# Substitutions in a nanobody directed at succinate dehydrogenase assembly factor 2

The starting design is a 126-residue nanobody (VHH), modelled against a largely helical site on succinate dehydrogenase assembly factor 2 from Thermomonas sp. All structures and binding effects described here come from computation rather than experiment.

Target sequence: MNEEQIELNKLRWRCRRGMLELDVLLARWLERRWRQSPMPQRAVFLRLLDCEDDRLWRWLSGLDRPDDPEFVALVDEIRNLPVRA

Starting design: QVQLVESGGGLVQAGDSLRLSCAASGRSSSFNVDGWFRQALGKEREFVAVILFRLGVTYYTDSVKGRFTISRDNAKNTVYLQMNSLKPEDTAVYYCARGEAGRIRRDFLPSQFDYWGQGTQVTVSS

Folding the sequences together gives this model.
Amino acid sequence: MNEEQIELNKLRWRCRRGMLELDVLLARWLERRWRQSPMPQRAVFLRLLDCEDDRLWRWLSGLDRPDDPEFVALVDEIRNLPVRA
Amino acid sequence: QVQLVESGGGLVQAGDSLRLSCAASGRSSSFNVDGWFRQALGKEREFVAVILFRLGVTYYTDSVKGRFTISRDNAKNTVYLQMNSLKPEDTAVYYCARGEAGRIRRDFLPSQFDYWGQGTQVTVSS
């Protein structure tokens, strides 16, 4: 297993928060966008994963909006990923 | 304020197919999670299949994978369970259920679902 696969496995672990729909939303972005994402966007995602689950759920469900513009952009991308695309 | 009504149960032989329907009335939301549960005589209610309405993702208990398919018709506000290759151990009362995405965890416990149908009997004889 190469270093990139090891890193992805650790990130897959960090995406599992225990709330099913939150877990699916985070994992979908990781699997479909991480490999193509430039380092600045990857860094924003890592900071997002450090946020509390209640806050992440409120943002990803649309009940609240982040103050950080980088989070706003990433949360919008995660929320709007096409089904099966 | 949500009512769920199951239909399509019956007595069949092993190897047969059945399609269960769950018609919902009342309010719906993109955050709904719909599911099928079953309860065999003398056993606890167990999850069979779940569909996340907004994301369209489905989950199945191991014993039905490859045989059962959950689907949803948004226009009819109806959820289906297509049950193929039925076995005697599939005999149970089948219930449809609806919950909210924020409360649903990967173990799909019945306590996570807010609305339940009355159930429909499925009996599979050998």
């Amino acid at each position: 297993m190469n270093e990139e696969q090891i890193e992805l496995n650790k990130l897959r672990w960090r995406c599992r928060r225990g709330m099913l729909e939150l877990d699916v939303l985070l994992a979908r972005w990781l699997e479909r966008r991480w490999r193509q994402s430039p380092m600045p966007q990857r860094a924003v995602f890592l900071r997002l994963l450090d946020c509390e689950d209640d806050r992440l759920w409120r943002w990803l469900s649309g009940l609240d909006r982040p103050d950080d513009p980088e989070f706003v952009a990433l949360v919008d991308e995660i929320r709007n990923l096409p089904v099966r695309a | 304020q949500v009512q769920l009504v199951e239909s399509g149960g019956g007595l069949v032989q092993a190897g047969d197919s059945l399609r269960l329907s769950c018609a919902a009335s009342g309010r719906s939301s993109s955050f709904n999670v719909d599911g099928w549960f079953r309860q065999a005589l003398g056993k606890e209610r167990e999850f069979v299949a779940v569909i996340l309405f907004r994301l369209g993702v489905t989950y199945y208990t191991d014993s039905v994978k490859g045989r059962f398919t959950i689907s949803r018709d948004n226009a009819k506000n109806t959820v289906y369970l297509q049950m193929n290759s039925l076995k005697p151990e599939d005999t149970a009362v089948y219930y449809c259920a609806r919950g909210e995405a924020g409360r649903i965890r990967r173990d799909f416990l019945p306590s996570q679902f807010d609305y339940w149908g009355q159930g429909t009997q499925v009996t599979v004889s050998s």

Numbering is sequential along each chain and follows no antibody scheme. In CDR1, Phe31 rests on the target's Trp57 and Ser61. In CDR2, Leu52 and Tyr59 cover target Leu20, Leu55 lies against target Glu21, Val24 and Leu25, and Arg54 sits near the like charge of target Arg79.

In CDR3, Ala101 touches target Glu21 and Trp57, and Phe108 meets target Leu20. The binder's Ile104 forms a backbone-to-backbone hydrogen bond with Leu20, and its Arg105 bonds to the backbone of target Gly18. Binder Arg106 makes a salt bridge with target Asp23 while lying close to target Arg16.

## Trial 1: positions 59 and 101

With leucine in place of Tyr59 and tyrosine in place of Ala101, predicted affinity is lower than for the starting design. Leu59 only grazes target Leu20, and Tyr101 keeps target Glu21 but loses Trp57. Binder Phe31 also leaves Trp57, Val57 replaces Leu55 against target Val24, and the backbone of binder Gly102 gains a hydrogen bond to Glu21. Poorer coverage of Leu20 and Trp57 may be the cost, though the substitutions cannot be judged separately. Neither is kept.

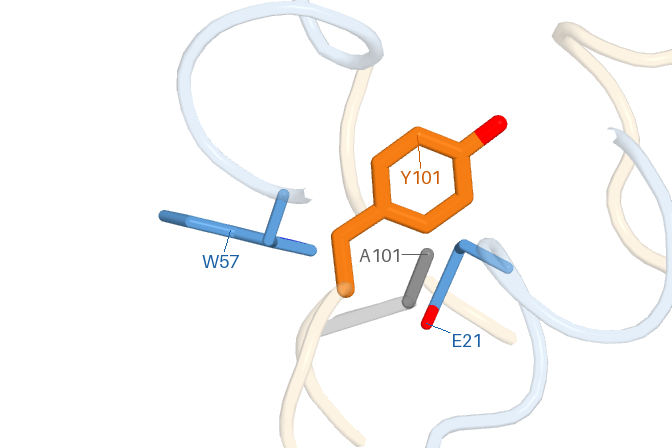
Tyrosine in place of Ala101 beside target Glu21 and Trp57, with the old side chain gray, the new one orange and the target's residues blue. In every panel, a dashed line is a polar contact in that particular model; the text counts only contacts that most of the models share.

## Trial 2: position 102

Threonine in place of Gly102 is predicted to stabilize the complex. Glycine has no side chain and scarcely reaches the target's Met19 and Trp57, whereas threonine packs against both. Filling this nonpolar space with a compact group probably outweighs the loss of the salt bridge between binder Arg106 and target Asp23. This variant becomes the best design so far.

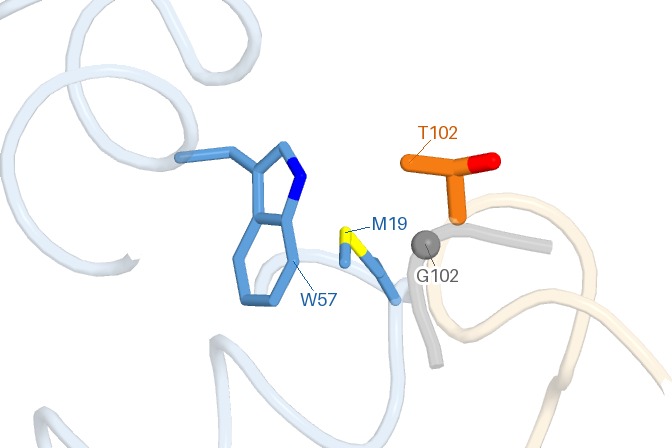
Threonine in place of Gly102, with target Met19 and Trp57.

## Trial 3: positions 54 and 59

The binder takes leucine in place of Arg54 and phenylalanine in place of Tyr59, and the modelled interface improves. Position 54 no longer sets a positive charge near target Arg79. Instead, leucine packs against target Glu21, Trp57 and Ser61, and the backbones of Leu54 and Phe53 both hydrogen-bond to Glu21. Phe59 covers target Leu20 as tyrosine did.

Nearby, binder Leu55 shifts from target Glu21 and Val24 to Arg28, binder Val57 takes up Val24, and Ala101 loses Glu21. Relief of repulsion and better packing are plausible causes, but neither substitution is isolated. Both are carried forward.

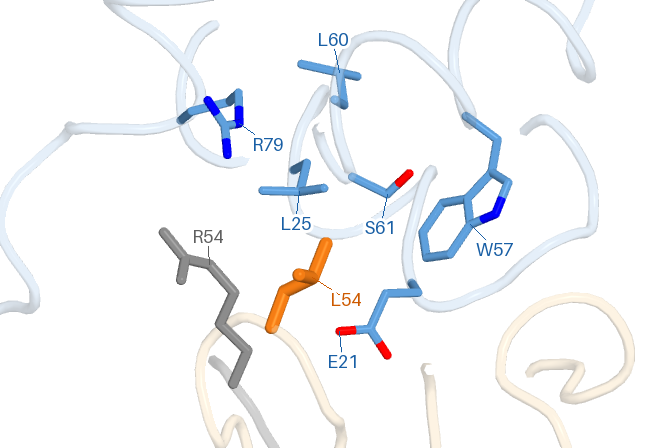
Leucine in place of Arg54, with target Glu21, Trp57, Ser61 and Arg79 among the residues drawn.

## Trial 4: position 52

Tyrosine in place of Leu52 scores far below the best design so far. Leucine nestles among the target's Leu20, Glu21 and Val24, while the tyrosine variant cannot be placed reliably on the target. A large, rigid ring may not fit this enclosed spot, and leucine stays.

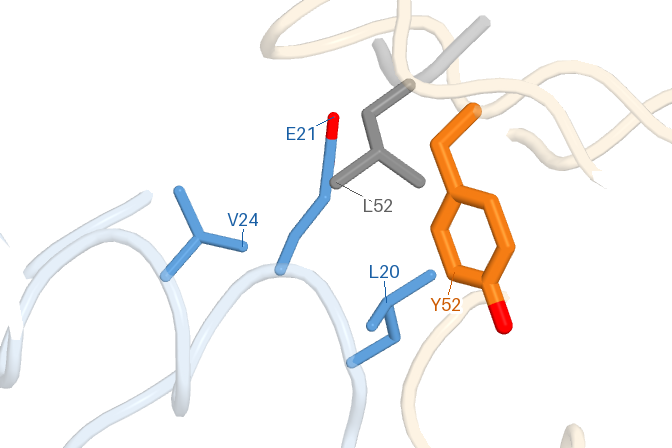
Tyrosine in place of Leu52, with target Leu20, Glu21 and Val24.

## Trial 5: position 108

Valine in place of Phe108 is expected to hurt binding. The phenyl ring lies against target Leu20, which valine hardly reaches. Binder Arg106 also loses its contact with Leu20, although the backbone of Leu55 gains a hydrogen bond to target Glu21. A short side chain that branches next to the backbone may suit this part of CDR3 poorly. Phe108 is retained.

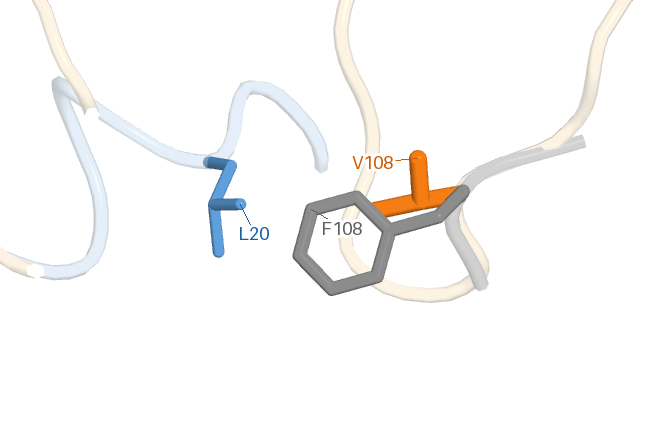
Valine in place of Phe108, with target Leu20.

## Trial 6: position 53

Tyrosine in place of Phe53 leaves predicted affinity essentially unchanged. Either residue hydrogen-bonds to target Glu21 through its backbone, so the added hydroxyl appears to have no role at the interface. The substitution is not adopted.

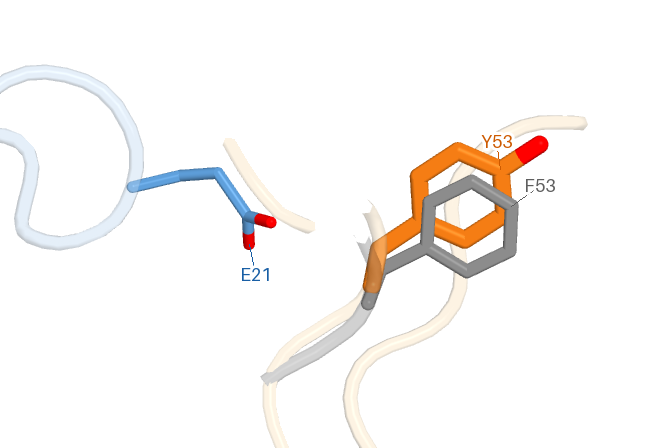
Tyrosine in place of Phe53, with target Glu21.

## Trial 7: positions 103 and 108

A variant with lysine in place of Arg103 and leucine in place of Phe108 scores about level with the best design so far. Neither basic residue at 103 makes a lasting contact with the target. Leu108 still meets target Leu20, where binder Ile104 gains packing and Arg106 loses it. Leucine thus seems an adequate substitute for the ring, at least in this pairing. Neither change is kept.

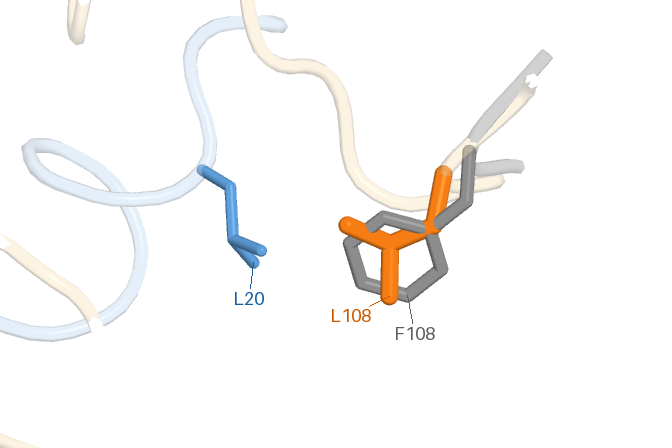
Leucine in place of Phe108, with target Leu20.

## Trial 8: position 31

With leucine in place of Phe31, the modelled interface deteriorates. Phenylalanine spans the target's Trp57, Ser61 and Leu63, but leucine misses Ser61, and binder Val57 also comes away from target Val24. The broad aromatic face probably covers this patch better than a smaller aliphatic group. Phe31 remains.

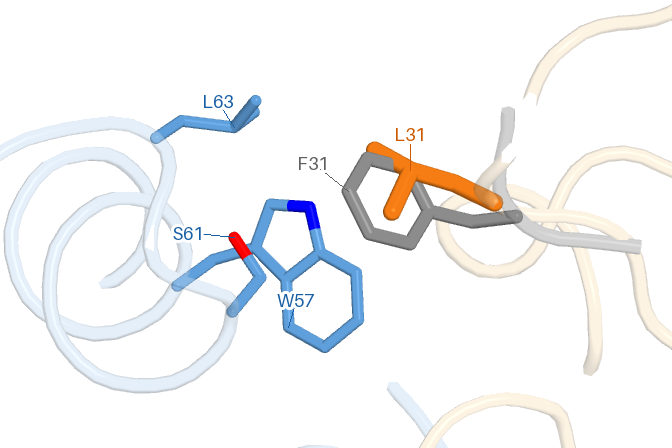
Leucine in place of Phe31, with target Trp57, Ser61 and Leu63.

## Trial 9: position 104

Arginine in place of Ile104 is predicted to destabilize the complex severely and is rejected. Isoleucine pairs its backbone with that of target Leu20, whereas the variant has no dependable binding geometry. Arginine could in principle make the same bond, so that contact does not explain the result. One possibility is that another positive charge, in a stretch already holding Arg103, Arg105 and Arg106, disturbs the loop.

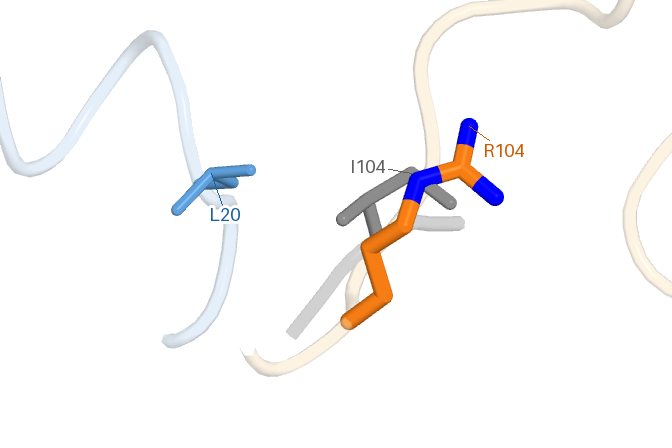
Arginine in place of Ile104, with target Leu20.

## Trial 10: position 54

Methionine in place of Leu54 makes no appreciable difference to predicted affinity. It preserves the backbone hydrogen bond to target Glu21 and the packing against Glu21, Trp57 and Ser61. It also reaches target Leu25, and binder Ala101 regains Glu21. Either flexible hydrophobic residue seems to fill the site adequately, and leucine is retained.

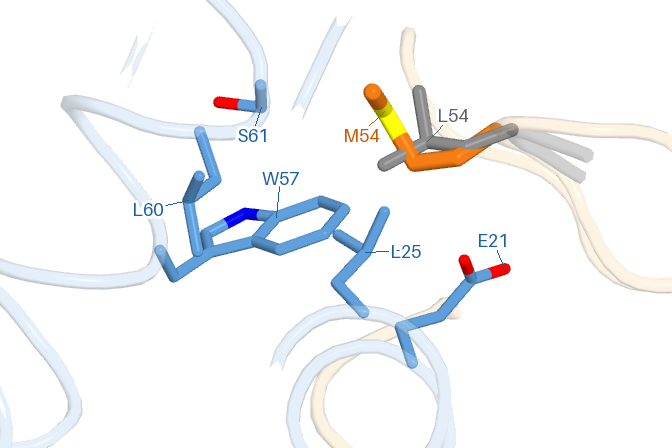
Methionine in place of Leu54, with target Glu21, Leu25, Trp57, Leu60 and Ser61.

## Trial 11: positions 55 and 108

Valine in place of Leu55, together with leucine in place of Phe108, is expected to have little net effect. Val55 holds on to target Leu25 and Arg28 and adds a backbone hydrogen bond to Glu21. Leu108 this time only brushes target Leu20. The effects may offset each other, or thinner contact with Leu20 may not by itself explain the valine result in trial 5. The pair is set aside.

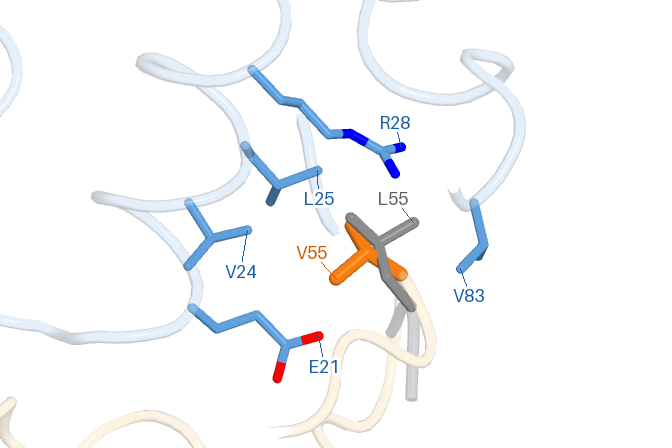
Valine in place of Leu55, with target Glu21, Val24, Leu25 and Arg28 among the residues drawn.

## Trial 12: position 57

Threonine in place of the binder's Val57 scores above the best design so far. Both side chains pack against target Val24, and binder Ala101 recovers its contact with target Glu21. That recovery brought no gain in trial 10, so the contacts offer little explanation. Threonine keeps valine's shape while exchanging a methyl for a hydroxyl, which may suit a partly exposed position. Thr57 is carried forward.

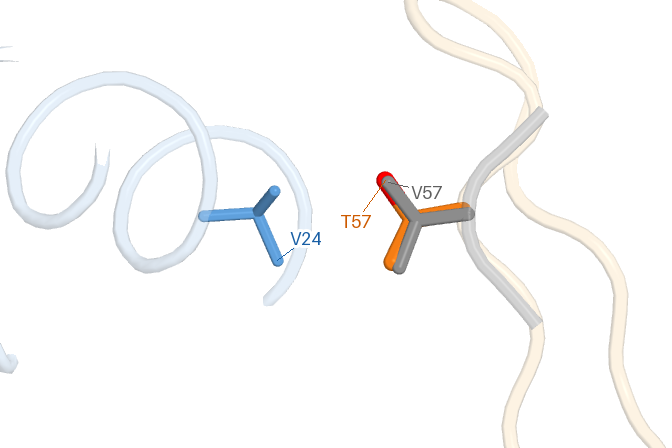
Threonine in place of binder Val57, with target Val24.

## Trial 13: position 53

Tyrosine in place of Phe53, now alongside Thr57, again leaves the modelled interface about as favorable as before. The backbone hydrogen bond to target Glu21 persists, consistent with a position that contributes through its main chain. Phenylalanine stays.

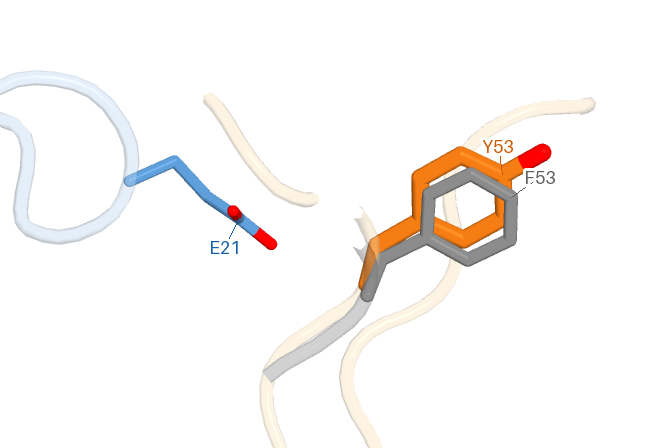
Tyrosine in place of Phe53 in the Thr57 design, with target Glu21.

## Trial 14: position 102

Predicted affinity is lower with glycine in place of Thr102. The reversion gives up target Trp57 and leaves only a faint contact with Met19. This mirrors trial 2 and supports the inference that a side chain is useful in this space. Thr102 is kept.

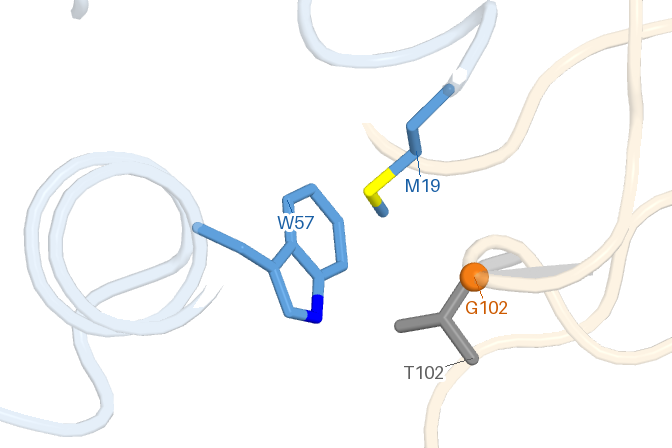
Glycine in place of Thr102, with target Met19 and Trp57.

## Trial 15: position 54

Proline in place of Leu54 is expected to hurt binding greatly and is discarded. Leucine provides a backbone hydrogen bond to target Glu21 and packs against Glu21, Trp57 and Ser61, but the proline variant yields no trustworthy complex. Unlike leucine and methionine, proline lacks a backbone NH and restricts the chain's conformation. Either feature could disrupt the way CDR2 holds Glu21.

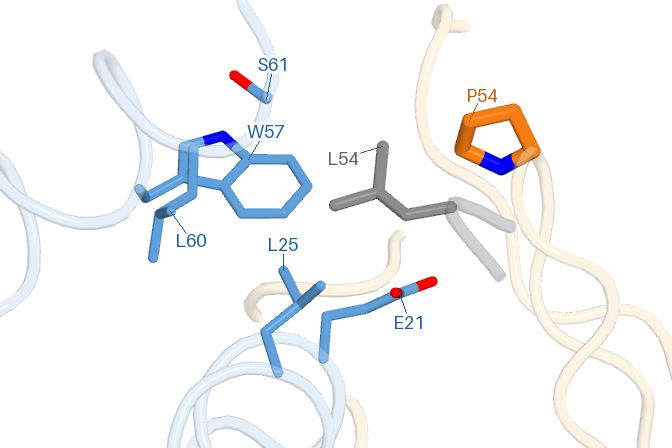
Proline in place of Leu54, laid onto the earlier design's pose, with target Glu21, Leu25, Trp57, Leu60 and Ser61.

## Trial 16: position 101

With arginine in place of Ala101, the modelled interface deteriorates sharply. Alanine tucks against target Glu21 and Trp57, and the arginine variant's position on the target is uncertain. Although Glu21 offers an opposite charge, there is probably too little room for a long side chain. The loss of Trp57 contact with tyrosine in trial 1 fits this reading. Alanine stays.

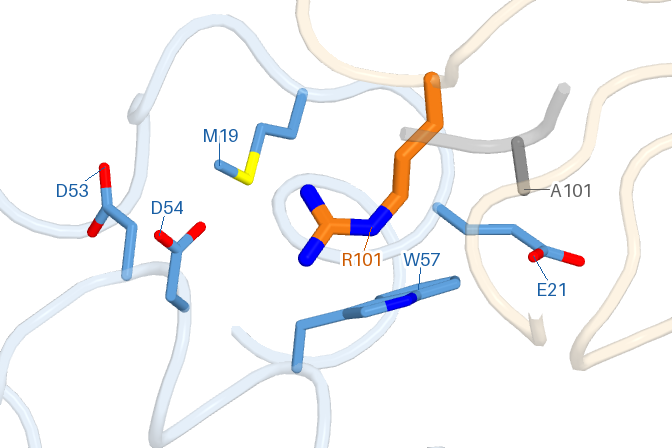
Arginine in place of Ala101, with target Met19, Glu21, Asp53, Asp54 and Trp57.

## Trial 17: position 102

Leucine in place of Thr102 scores below the best design so far. It touches target Met19 and Trp57 as threonine does, but neighboring binder Ala101 loses target Glu21. Since glycine also fares worse, the site appears to prefer an intermediate size, or perhaps threonine's branching or hydroxyl. Threonine is retained.

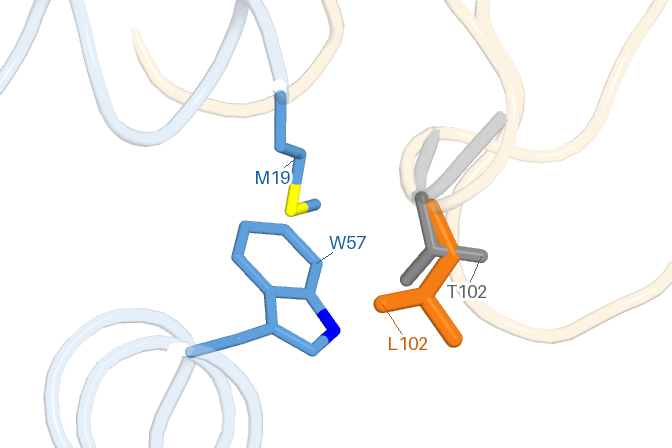
Leucine in place of Thr102, with target Met19 and Trp57.

## Trial 18: position 31

Leucine in place of Phe31, this time with Thr57 present, is predicted to destabilize the complex. As before, it keeps target Trp57 and Leu63 but misses Ser61. Binder Thr57 and Phe59 also lose target Val24, and Ala101 loses Glu21. These wider losses suggest that the ring helps seat the other loops, and Phe31 stays.

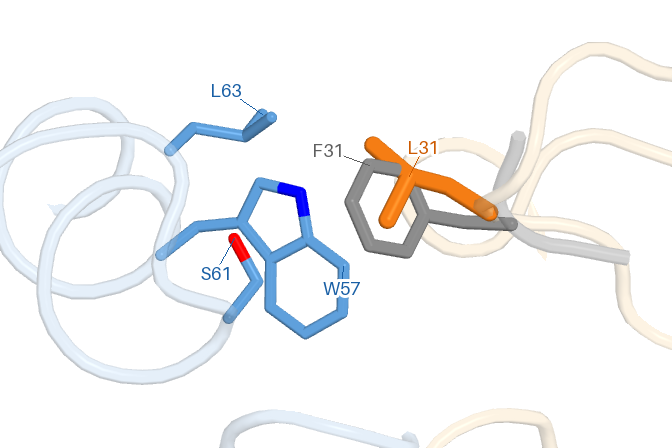
Leucine in place of Phe31 in the Thr57 design, with target Trp57, Ser61 and Leu63.

## Trial 19: positions 53 and 55

With isoleucine in place of both Phe53 and Leu55, predicted affinity is about the same. Ile53 maintains the backbone hydrogen bond to target Glu21, and Ile55 packs against target Leu25 and Arg28, though binder Ala101 slips off Glu21. Both positions appear to tolerate other hydrophobic shapes. Neither substitution is adopted.

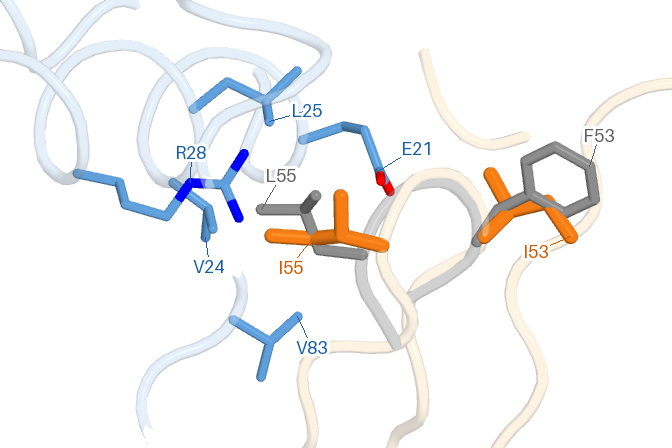
Isoleucine in place of Leu55 and Phe53, with target Glu21, Val24, Leu25 and Arg28 among the residues drawn.

## The final design

The best design overall comes from trial 12. It carries leucine in place of Arg54, threonine in place of Val57, phenylalanine in place of Tyr59 and threonine in place of Gly102. Its predicted affinity is far higher than that of the starting design, and its interface is modelled with confidence.

Final design: QVQLVESGGGLVQAGDSLRLSCAASGRSSSFNVDGWFRQALGKEREFVAVILFLLGTTFYTDSVKGRFTISRDNAKNTVYLQMNSLKPEDTAVYYCARGEATRIRRDFLPSQFDYWGQGTQVTVSS

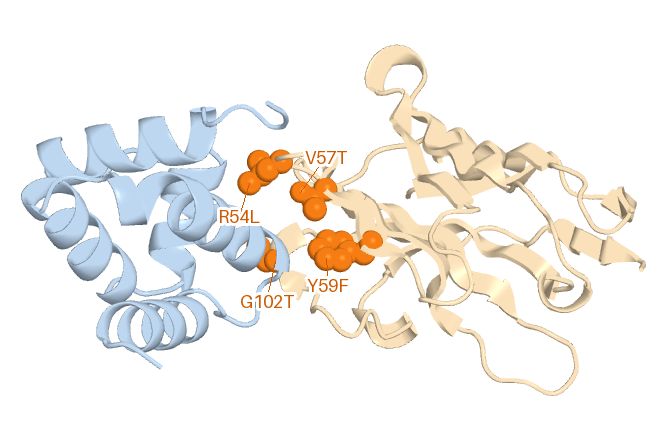
The whole final complex, with the target pale blue, the binder pale orange and the side chains that differ from the start as orange spheres.

## What this target wants from a binder

The predictions favor closely fitted, mostly uncharged side chains around the target's Leu20, Glu21, Val24 and Trp57. On the Trp57 side, they favor an aromatic ring at binder position 31, a small residue at 101 and threonine at 102, which also covers target Met19. Leucine and methionine serve equally at 54.

Around target Leu20 and Val24, the favored binder has leucine at 52, threonine at 57 and phenylalanine at 59, although the last is never tested alone. Position 108 takes phenylalanine or, in the pairings tried, leucine. The main polar anchors involve backbone atoms: binder residues 53 and 54 bond to target Glu21, Ile104 to Leu20, and Arg105 to Gly18. Binder positions 53, 55 and 103 appear more permissive.

The predictions weigh most heavily against tyrosine at binder position 52, proline at 54 and arginine at 101 or 104. They also disfavor leucine at 31, valine at 108, and glycine or leucine at 102. A positive charge at 54, near target Arg79, is probably best avoided as well.